# Study questions: an antibody against an AMP-binding protein

The target is an AMP-binding protein from Enterobacteriaceae, and the sequence shown may be one domain of it: DAVERVARYLRQQGIGRGQVVGIIAEHSAQTVMVIYGILRCGAAFLPLNPALPTTRLYAMCRKAQVAHILYDPAMHELTQALALPASSLLQALATSALARE

The starting binder is an antibody Fv, with heavy chain (HC) and light chain (LC) each numbered sequentially from its first residue: VH: QVQLVQSGAEVKKPGASVKVSCRASGYTITDYYVSWVRQAPGQGLEWMGWISALFGKTDYSQKLQGRVTMTTDTSTNTVYMELRTLQSDDTAVYYCARGPDVLGGGSSKDYLRVWGQGTTVTVSS VL: DVVMTQSPLSLPVTLGQPASISCRSSQSLSVDEDNSYLNWFQQGPGQSPRRLIYKASNRDSGVPDRFSGSGSGTDFTLKISRVEAEDVGVYYCMQSLKTRLTFGGGTKVEIK

Co-folded model of the target and the binder:
Amino acid sequence: DAVERVARYLRQQGIGRGQVVGIIAEHSAQTVMVIYGILRCGAAFLPLNPALPTTRLYAMCRKAQVAHILYDPAMHELTQALALPASSLLQALATSALARE
Amino acid sequence: QVQLVQSGAEVKKPGASVKVSCRASGYTITDYYVSWVRQAPGQGLEWMGWISALFGKTDYSQKLQGRVTMTTDTSTNTVYMELRTLQSDDTAVYYCARGPDVLGGGSSKDYLRVWGQGTTVTVSS
Amino acid sequence: DVVMTQSPLSLPVTLGQPASISCRSSQSLSVDEDNSYLNWFQQGPGQSPRRLIYKASNRDSGVPDRFSGSGSGTDFTLKISRVEAEDVGVYYCMQSLKTRLTFGGGTKVEIK
């Protein structure tokens, strides 16, 4: 269910096969579900350690051609400094499916 | 101590371009994003875009995409905004304003707290 | 882009009385229950804008405590508990949830 919500959210953002989604989040069951959601929509994920310098995080994102970042709310400001398309994990998890597909 | 000082007023004909400068003192422009915001007479504030000198990265408002270019010169600690193909409704005061710290994780305390004095651009035939 | 709508457009107030300005966004500005990325600015005649409030409710240094911000999700309010003569000007909300910043249309506060 959470996996499907994340996958659907990412498809709505135009994310799928051949694209990379960055993730800035603590280890948690929720984060694992988000990772599976990224994989379910056909994208790859790139874990981004928030303890790394912002310049290194940006370089990693450019090298991998990250299309979107999913982040824990606590990392909002760090994520904005990277200035890539981004949404909180909570926003992606809160996405409802269309009533029927 | 942190200041943004902009270039002087400009009068332009329709179809021309204008390039406004914003010189920073009290900090190094590679450390922070800079946004440009304009305000037509009697109207509200309109965000135009931002630039990061450190990353060489820009993003522009959808309305102005294709007509605006923002650049930096780190040797003079200056940010520039160029608006092309001017029309009369581009008459406005143009402000630069400092955005978040690029290196420090983007503190909300820094978002548009420091503003330049504004540059009046008048577009008339 | 996130659309910001302010009301009222014009707010005549009596000195010493409270004033309240509303701002609504087209999408939630909250990343969690405690953090909403909504800012308030004040602009006096002929002046550059001045930020008053960040993250919905945090006053900037030097902003009088008669100014307070509140709200979450899509609905936010700026309150002035007792309006003073120097509070005349136009007030703008601005979302900073997305890097493509957007402002509300403004609310003109004037003494009646």
């Amino acid at each position: 269910d959470a996996v499907e919500r994340v996958a659907r959210y990412l498809r709505q953002q135009g994310i799928g096969r051949g694209q990379v989604v960055g993730i800035i989040a603590e280890h948690s069951a929720q984060t694992v579900m988000v990772i599976y959601g990224i994989l379910r929509c056909g994208a790859a994920f790139l874990p981004l350690n928030p303890a790394l310098p912002t310049t290194r995080l940006y370089a990693m994102c450019r090298k991998a051609q990250v299309a979107h970042i999913l982040y824990d709310p606590a990392m909002h400001e760090l994520t904005q400094a990277l200035a890539l398309p981004a949404s909180s994990l909570l926003q992606a998890l809160a996405t409802s499916a269309l009533a029927r597909e | 101590q942190v200041q943004l000082v902009q270039s002087g007023a400009e009068v332009k004909k329709p179809g021309a371009s204008v390039k406004v400068s914003c010189r920073a003192s009290g900090y190094t422009i590679t450390d922070y994003y800079v946004s440009w915001v304009r305000q037509a007479p009697g109207q509200g504030l309109e965000w135009m875009g931002w630039i990061s000198a450190l990353f060489g990265k820009t993003d522009y408002s959808q309305k102005l995409q294709g007509r605006v270019t923002m650049t930096t010169d780190t040797s003079t600690n200056t940010v520039y905004m160029e608006l092309r193909t001017l029309q009369s409704d581009d008459t406005a005061v143009y402000y630069c304003a400092r955005g978040p710290d690029v290196l420090g994780g983007g503190s909300s305390k820094d978002y548009l707290r420091v503003w330049g004095q504004g540059t009046t651009v008048t577009v008339s035939s | 882009d996130v659309v910001m709508t302010q009301s009222p457009l014009s707010l005549p107030v009596t000195l010493g009385q409270p004033a309240s300005i509303s701002c609504r966004s087209s999408q939630s500005l909250s990343v969690d229950e405690d953090n909403s990325y909504l800012n308030w600015f004040q602009q006096g005649p002929g002046q550059s804008p001045r930020r008053l409030i960040y993250k919905a409710s945090n006053r900037d240094s030097g902003v009088p405590d008669r100014f307070s911000g509140s709200g979450s999700g899509t609905d936010f309010t700026l309150k002035i508990s007792r309006v003073e003569a120097e509070d005349v000007g136009v007030y703008y909300c601005m979302q900073s949830l997305k890097t493509r910043l957007t402002f509300g249309g403004g609310t003109k506060v004037e003494i009646k």

Every structure and binding effect described here is a computer prediction; none has been measured in a laboratory.

1. What happens when the first mutant combines HC L54F, LC D32P and LC T99S? In the starting design, L54 in CDR-H2 packs against the target's T55, D32 in CDR-L1 makes only slight contact with the target's P73, and T99 in CDR-L3 rests on the target's Q80. The triple swap is expected to hurt binding badly, so the starting design remains the best design so far. The model cannot place the mutant reliably, which leaves its new contacts unknown. One plausible factor is size: phenylalanine is bulkier than leucine and may not fit the same space beside T55. The three swaps cannot be judged separately.

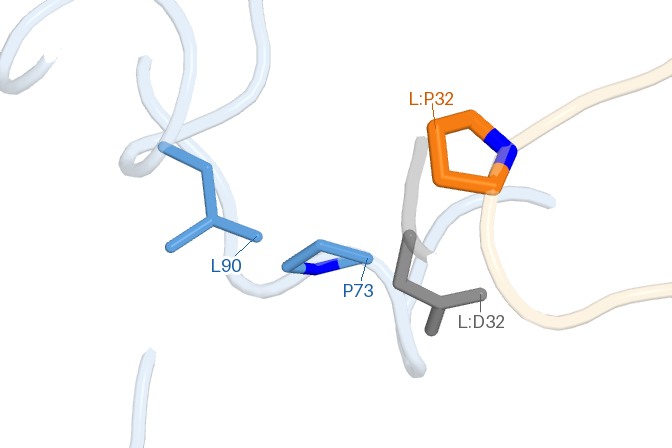
LC D32P near the target's P73 and L90, with the old side chain in gray, the new one in orange and the target's residues in blue. These views use one predicted model apiece and draw its polar contacts as dashes; the text counts only contacts that most of the models share.

2. How does the best design so far respond to HC Y33K, HC G106N and LC T99K together? Y33 in CDR-H1 packs on the target's A81 and A83, and its side chain hydrogen-bonds to the backbone of A81. G106 in CDR-H3 lies at the edge of contact with the target's E77 and A81, while T99 packs on Q80. This mutant comes out far behind in the prediction and is set aside. No dependable pose shows what the new residues touch. Lysine has no aromatic ring, so Y33K probably gives up packing on the two alanines, though the other swaps may share the blame.

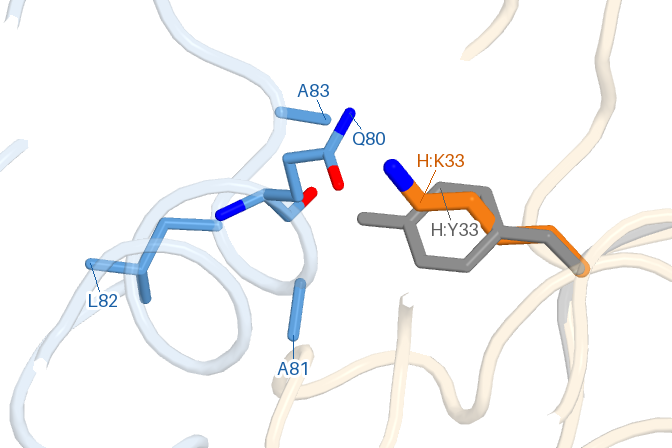
HC Y33K laid onto the earlier design's pose, beside the target's Q80, A81, L82 and A83.

3. Would HC K57N with HC G105P make a better or a poorer binder? K57 in CDR-H2 packs along the target's Y58 and A83. G105 in CDR-H3 forms a hydrogen bond, backbone to backbone, with the target's L78. The pair is a poorer predicted binder, by a clear margin, and the best design so far does not change. Its pose is too uncertain to read contacts from. Asparagine is shorter than lysine and carries no charge, and proline stiffens the backbone, so either swap could plausibly cost contacts.

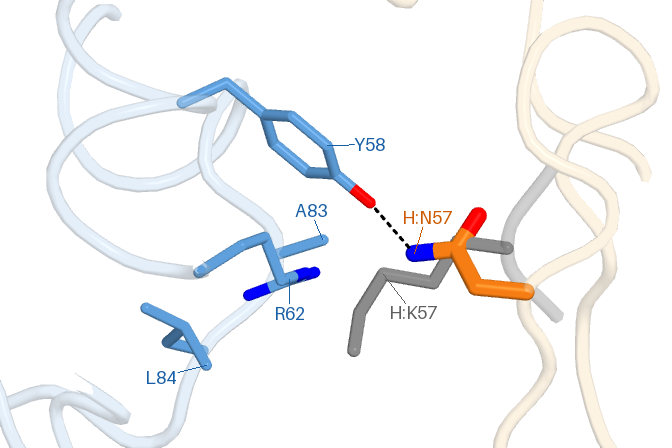
HC K57N with the target's Y58, R62, A83 and L84.

4. What if position 57 takes arginine instead, as HC K57R, alongside HC L103I and HC K109Y? K57 again starts out packed on the target's Y58 and A83. In CDR-H3, L103 lightly touches the target's T54 and T55, and K109 has no lasting contact. The modelled interface improves clearly, and this mutant becomes the best design so far. R57 keeps the packing, and its side chain adds hydrogen bonds to the backbone of L82 and A83. I103 touches what L103 did, Y109 lightly meets E77, and LC T99 now packs on A83, although HC S108 loses its hydrogen bonds to E77. Arginine's several hydrogen-bonding groups probably help, but the gain belongs to the trio.

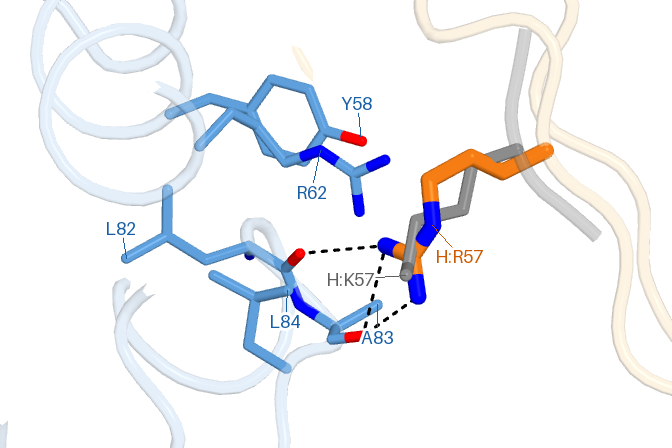
HC K57R with the target's Y58, R62, L82, A83 and L84.

5. Starting from that design, what do HC R57K and HC Y111R do? R57 has the packing and backbone hydrogen bonds just described, and Y111 in CDR-H3 hydrogen-bonds to the target's Q80. The prediction is that this mutant impairs binding severely, so R57 and Y111 both stay. Its contacts cannot be read with confidence. Lysine keeps the positive charge but has fewer hydrogen-bonding groups than arginine, which may explain part of the loss; how much comes from Y111R is unresolved.

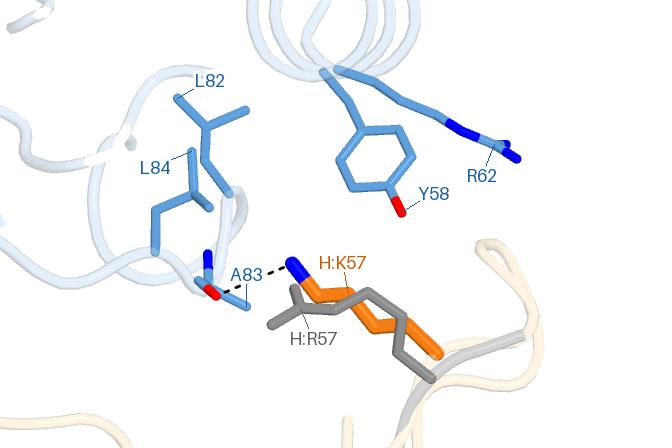
HC R57K with the target's Y58, R62, L82, A83 and L84.

6. Can HC F55T and LC S96V be accommodated? F55 in CDR-H2 packs on the target's T55 and Y58. S96 in CDR-L3 uses its backbone to hydrogen-bond with the target's Q80. The modelled interface deteriorates greatly, and the best design so far is kept. Where the new side chains settle is unclear. Threonine is small and has no aromatic ring, so it likely cannot cover Y58 as phenylalanine does. The part played by S96V cannot be told apart.

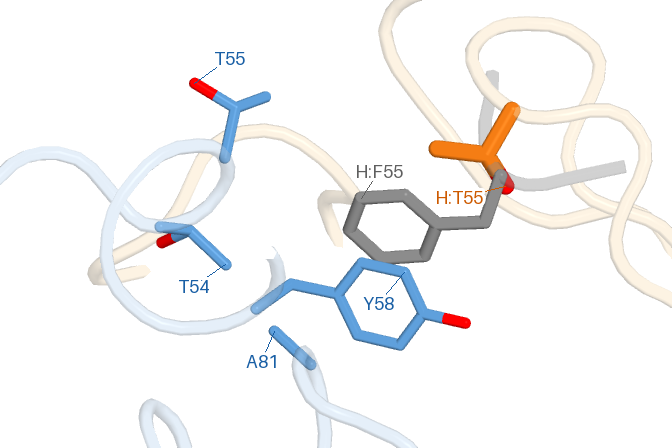
HC F55T with the target's T54, T55, Y58 and A81.

7. How does a mutant fare with HC F55N and HC R57K, two swaps in the same loop? F55 packs on the target's T55 and Y58, while R57 packs on Y58 and A83 and hydrogen-bonds to the backbone of L82 and A83. It comes out far behind in the prediction, and neither swap is carried forward. Again the model offers no pose firm enough to interpret. Asparagine is polar and lacks a ring, a poor substitute for phenylalanine against Y58, and lysine may also weaken the neighbouring contacts.

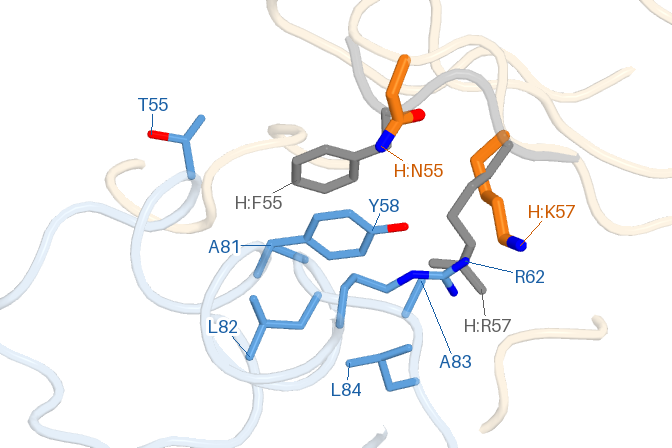
HC R57K and HC F55N laid onto the earlier design's pose, with the target's T55, Y58, R62, A81, L82, A83 and L84.

8. What is the effect of HC V102L with LC V31T? V102 in CDR-H3 has only slight contact with the target's T54 and A81. V31 in CDR-L1 packs on the target's P73 and H76. The double swap is expected to hurt binding a great deal, leaving the best design so far in place. The mutant's contacts remain undetermined. Threonine is more polar than valine and so may suit the surface of P73 less well, but V102L could be equally responsible.

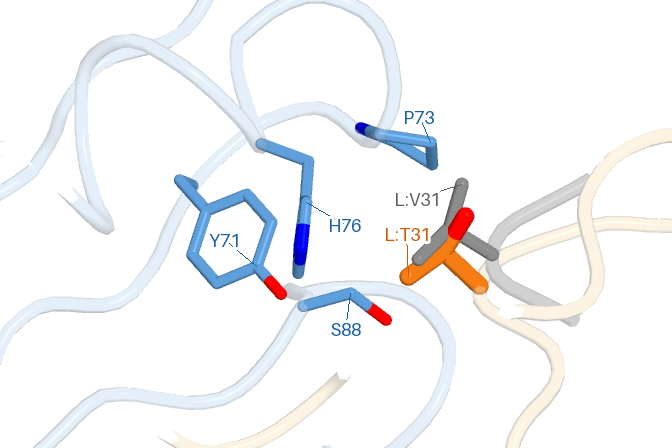
LC V31T with the target's Y71, P73, H76 and S88.

9. Does HC I103L work alongside HC G105P? I103 lightly touches the target's T54 and T55, and G105 holds its backbone-to-backbone hydrogen bond with L78. This is a much poorer predicted binder, and it is dropped. No trustworthy placement is available for either new residue. Proline's rigid ring probably disturbs the backbone at 105, where glycine makes its bond, though I103L has not been tried alone.

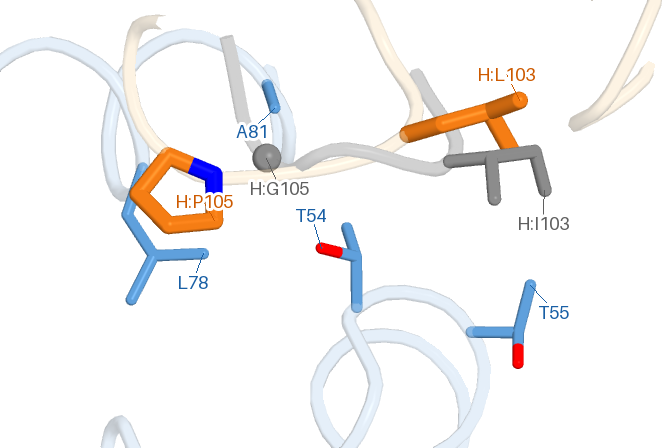
HC G105P and HC I103L with the target's T54, T55, L78 and A81.

10. What do HC V102I and HC S108G do in the best design so far? V102 lightly touches the target's T54 and A81, and S108, also in CDR-H3, no longer has any steady contact with the target. Binding is predicted to improve clearly, and both swaps are carried forward. I102 now forms a backbone hydrogen bond to T54, G108 still touches nothing steadily, and F55 gives up its packing on T55. Because the new bond comes from the backbone, isoleucine's side chain does not directly explain it; a small shift of the loop is possible.

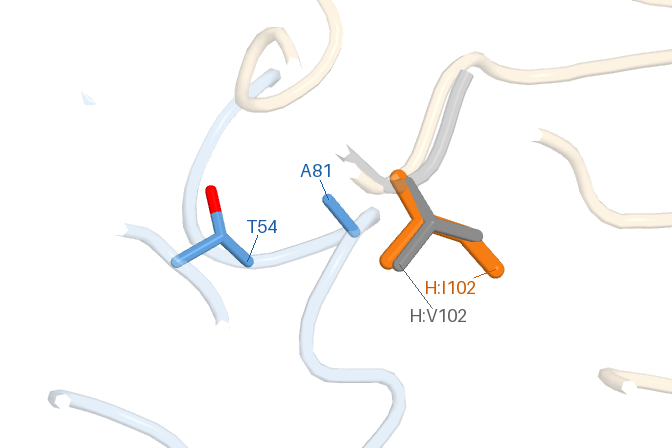
HC V102I with the target's T54 and A81.

11. What follows from HC I103S and LC K98I? I103 lightly touches the target's T54 and T55, and K98 in CDR-L3 lies at the edge of contact with Q80. The modelled interface deteriorates sharply, so I103 and K98 stay. S103 now brushes only T54, and I98 still just reaches Q80. Elsewhere, R57 loses its hydrogen bond to the backbone of L82, and G105 loses its backbone bonds to T54 and L78. Y111 packing on Q80 is little compensation. Small, polar serine may support this loop less well than isoleucine, but the swaps were made together.

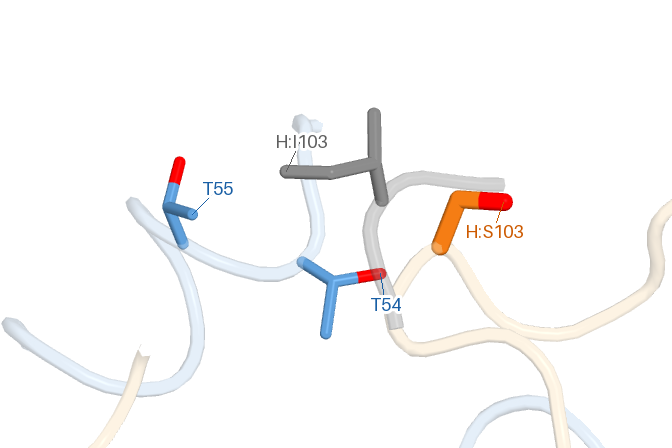
HC I103S with the target's T54 and T55.

12. Can the best design so far take HC D101L and LC L97V? D101 in CDR-H3 barely meets the target's A81. L97 in CDR-L3 packs on H76 and makes backbone hydrogen bonds to H76 and Q80. This mutant is predicted to impair binding strongly and is rejected. L101 touches A81 no more than D101 did, while V97 keeps only the backbone bond to H76. The lost bond to Q80 is a likely contributor, and the removal of D101's negative charge may matter too.

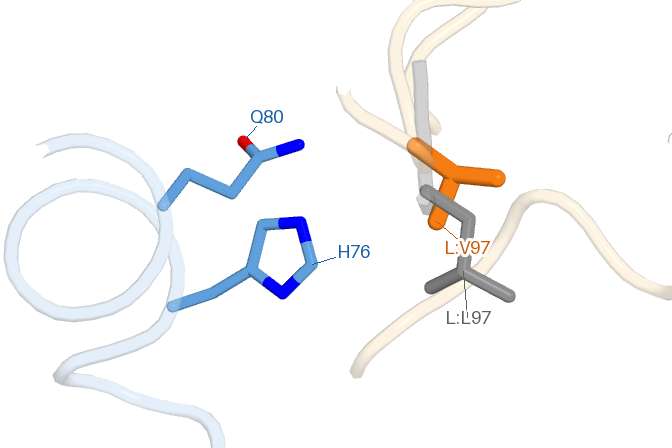
LC L97V with the target's H76 and Q80.

13. What becomes of the interface with HC G106Y and LC T99N? G106 lies close to the target's E77 and A81 with little contact, and T99 packs on Q80 and A83. The result falls far behind in the prediction, and the best design so far stands. N99 does gain a hydrogen bond to Q80, but Y106 finds no steady partner, and neighbouring G105 loses its backbone bonds to T54 and L78. A bulky tyrosine in place of glycine probably disturbs the loop.

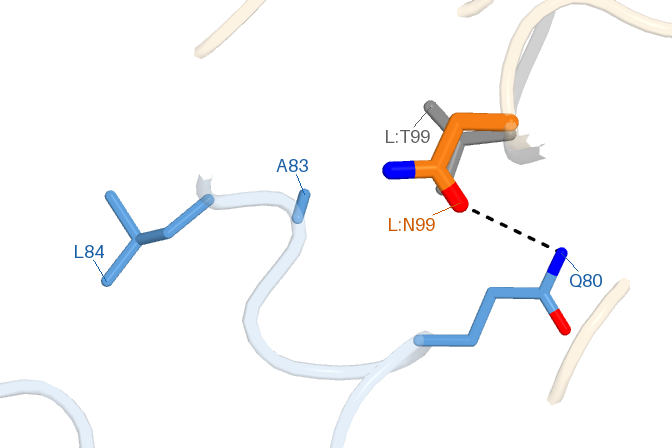
LC T99N with the target's Q80, A83 and L84.

14. How does HC Y111R do when its partner is LC K98G? Y111 hydrogen-bonds to the target's Q80, and K98 only grazes that same residue. The mutant is a clearly better predicted binder and becomes the best design so far. R111 now has just a light touch on Q80, while G98 makes a backbone hydrogen bond to it. L97 stops packing on H76, and T99 stops packing on Q80. The contacts do not fully account for the gain, since one bond to Q80 largely replaces another.

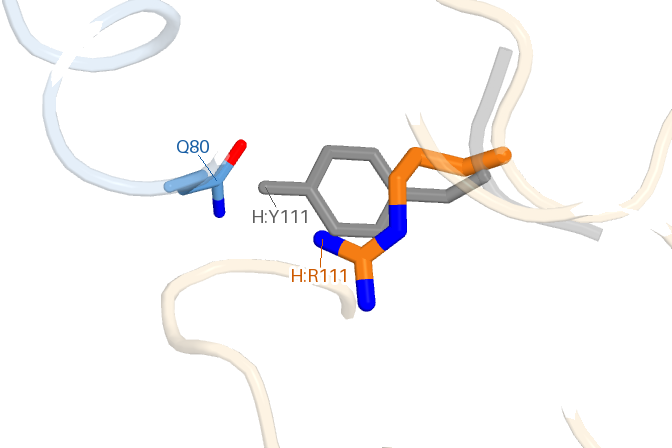
HC Y111R with the target's Q80.

15. What is the outcome of HC V34M with HC G105P? V34 in CDR-H1 has no steady contact with the target, whereas G105 makes backbone hydrogen bonds to T54 and L78. Binding is expected to suffer heavily, so the best design so far is unchanged. M34 still touches nothing steadily, P105 has lost both bonds, and F55 regains packing on T55. Proline restricts the backbone and lacks its N–H group, which fits the loss, although V34M may add to it.

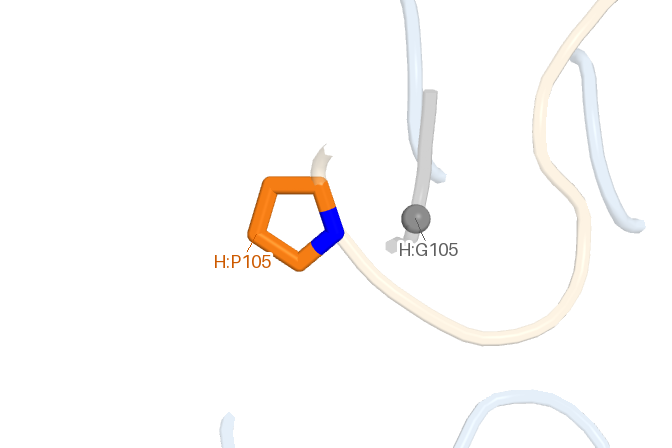
HC G105P, with the old binder laid onto the new pose; no target residue is close enough to be drawn.

The overall best is the mutant from question 14, predicted to be far better than the start, with a modelled interface of moderate confidence: VH: QVQLVQSGAEVKKPGASVKVSCRASGYTITDYYVSWVRQAPGQGLEWMGWISALFGRTDYSQKLQGRVTMTTDTSTNTVYMELRTLQSDDTAVYYCARGPDIIGGGSGYDRLRVWGQGTTVTVSS VL: DVVMTQSPLSLPVTLGQPASISCRSSQSLSVDEDNSYLNWFQQGPGQSPRRLIYKASNRDSGVPDRFSGSGSGTDFTLKISRVEAEDVGVYYCMQSLGTRLTFGGGTKVEIK

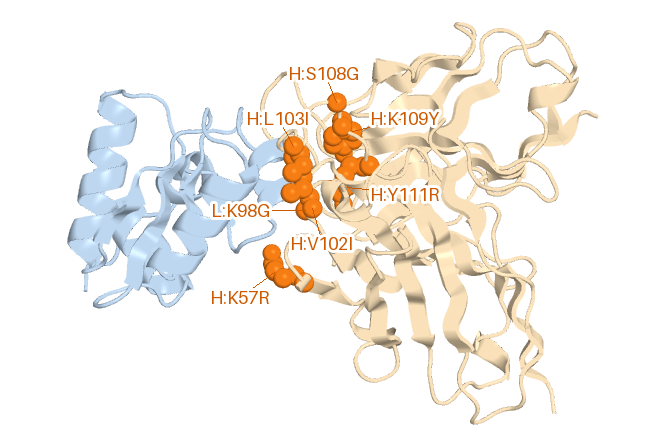
The whole final complex, with the target in pale blue, the binder in pale orange and the side chains that differ from the start as orange spheres.

What does this target want from a binder? The predictions favor an aromatic residue at HC 55 to cover Y58, and arginine at HC 57 to pack there and hydrogen-bond to the backbone of L82 and A83. They favor tyrosine at HC 33 against A81 and A83. In CDR-H3, they favor glycine at 105, where all three mutants with proline do worse, and glycine at 106, with isoleucine at 102 and 103. In CDR-L3, backbone hydrogen bonds from S96, L97 and G98 gather on Q80, and threonine at 99 outlasts serine, lysine and asparagine. E77 is negatively charged and meets LC K55 in a salt bridge, with LC Y37 and HC Y109 nearby; changes at K55 and Y37 are untested. The predictions advise against small polar residues at HC 55, and against bulk or stiffness in the HC 105–106 turn. Nearly all of this remains tentative, because every swap was tried in company.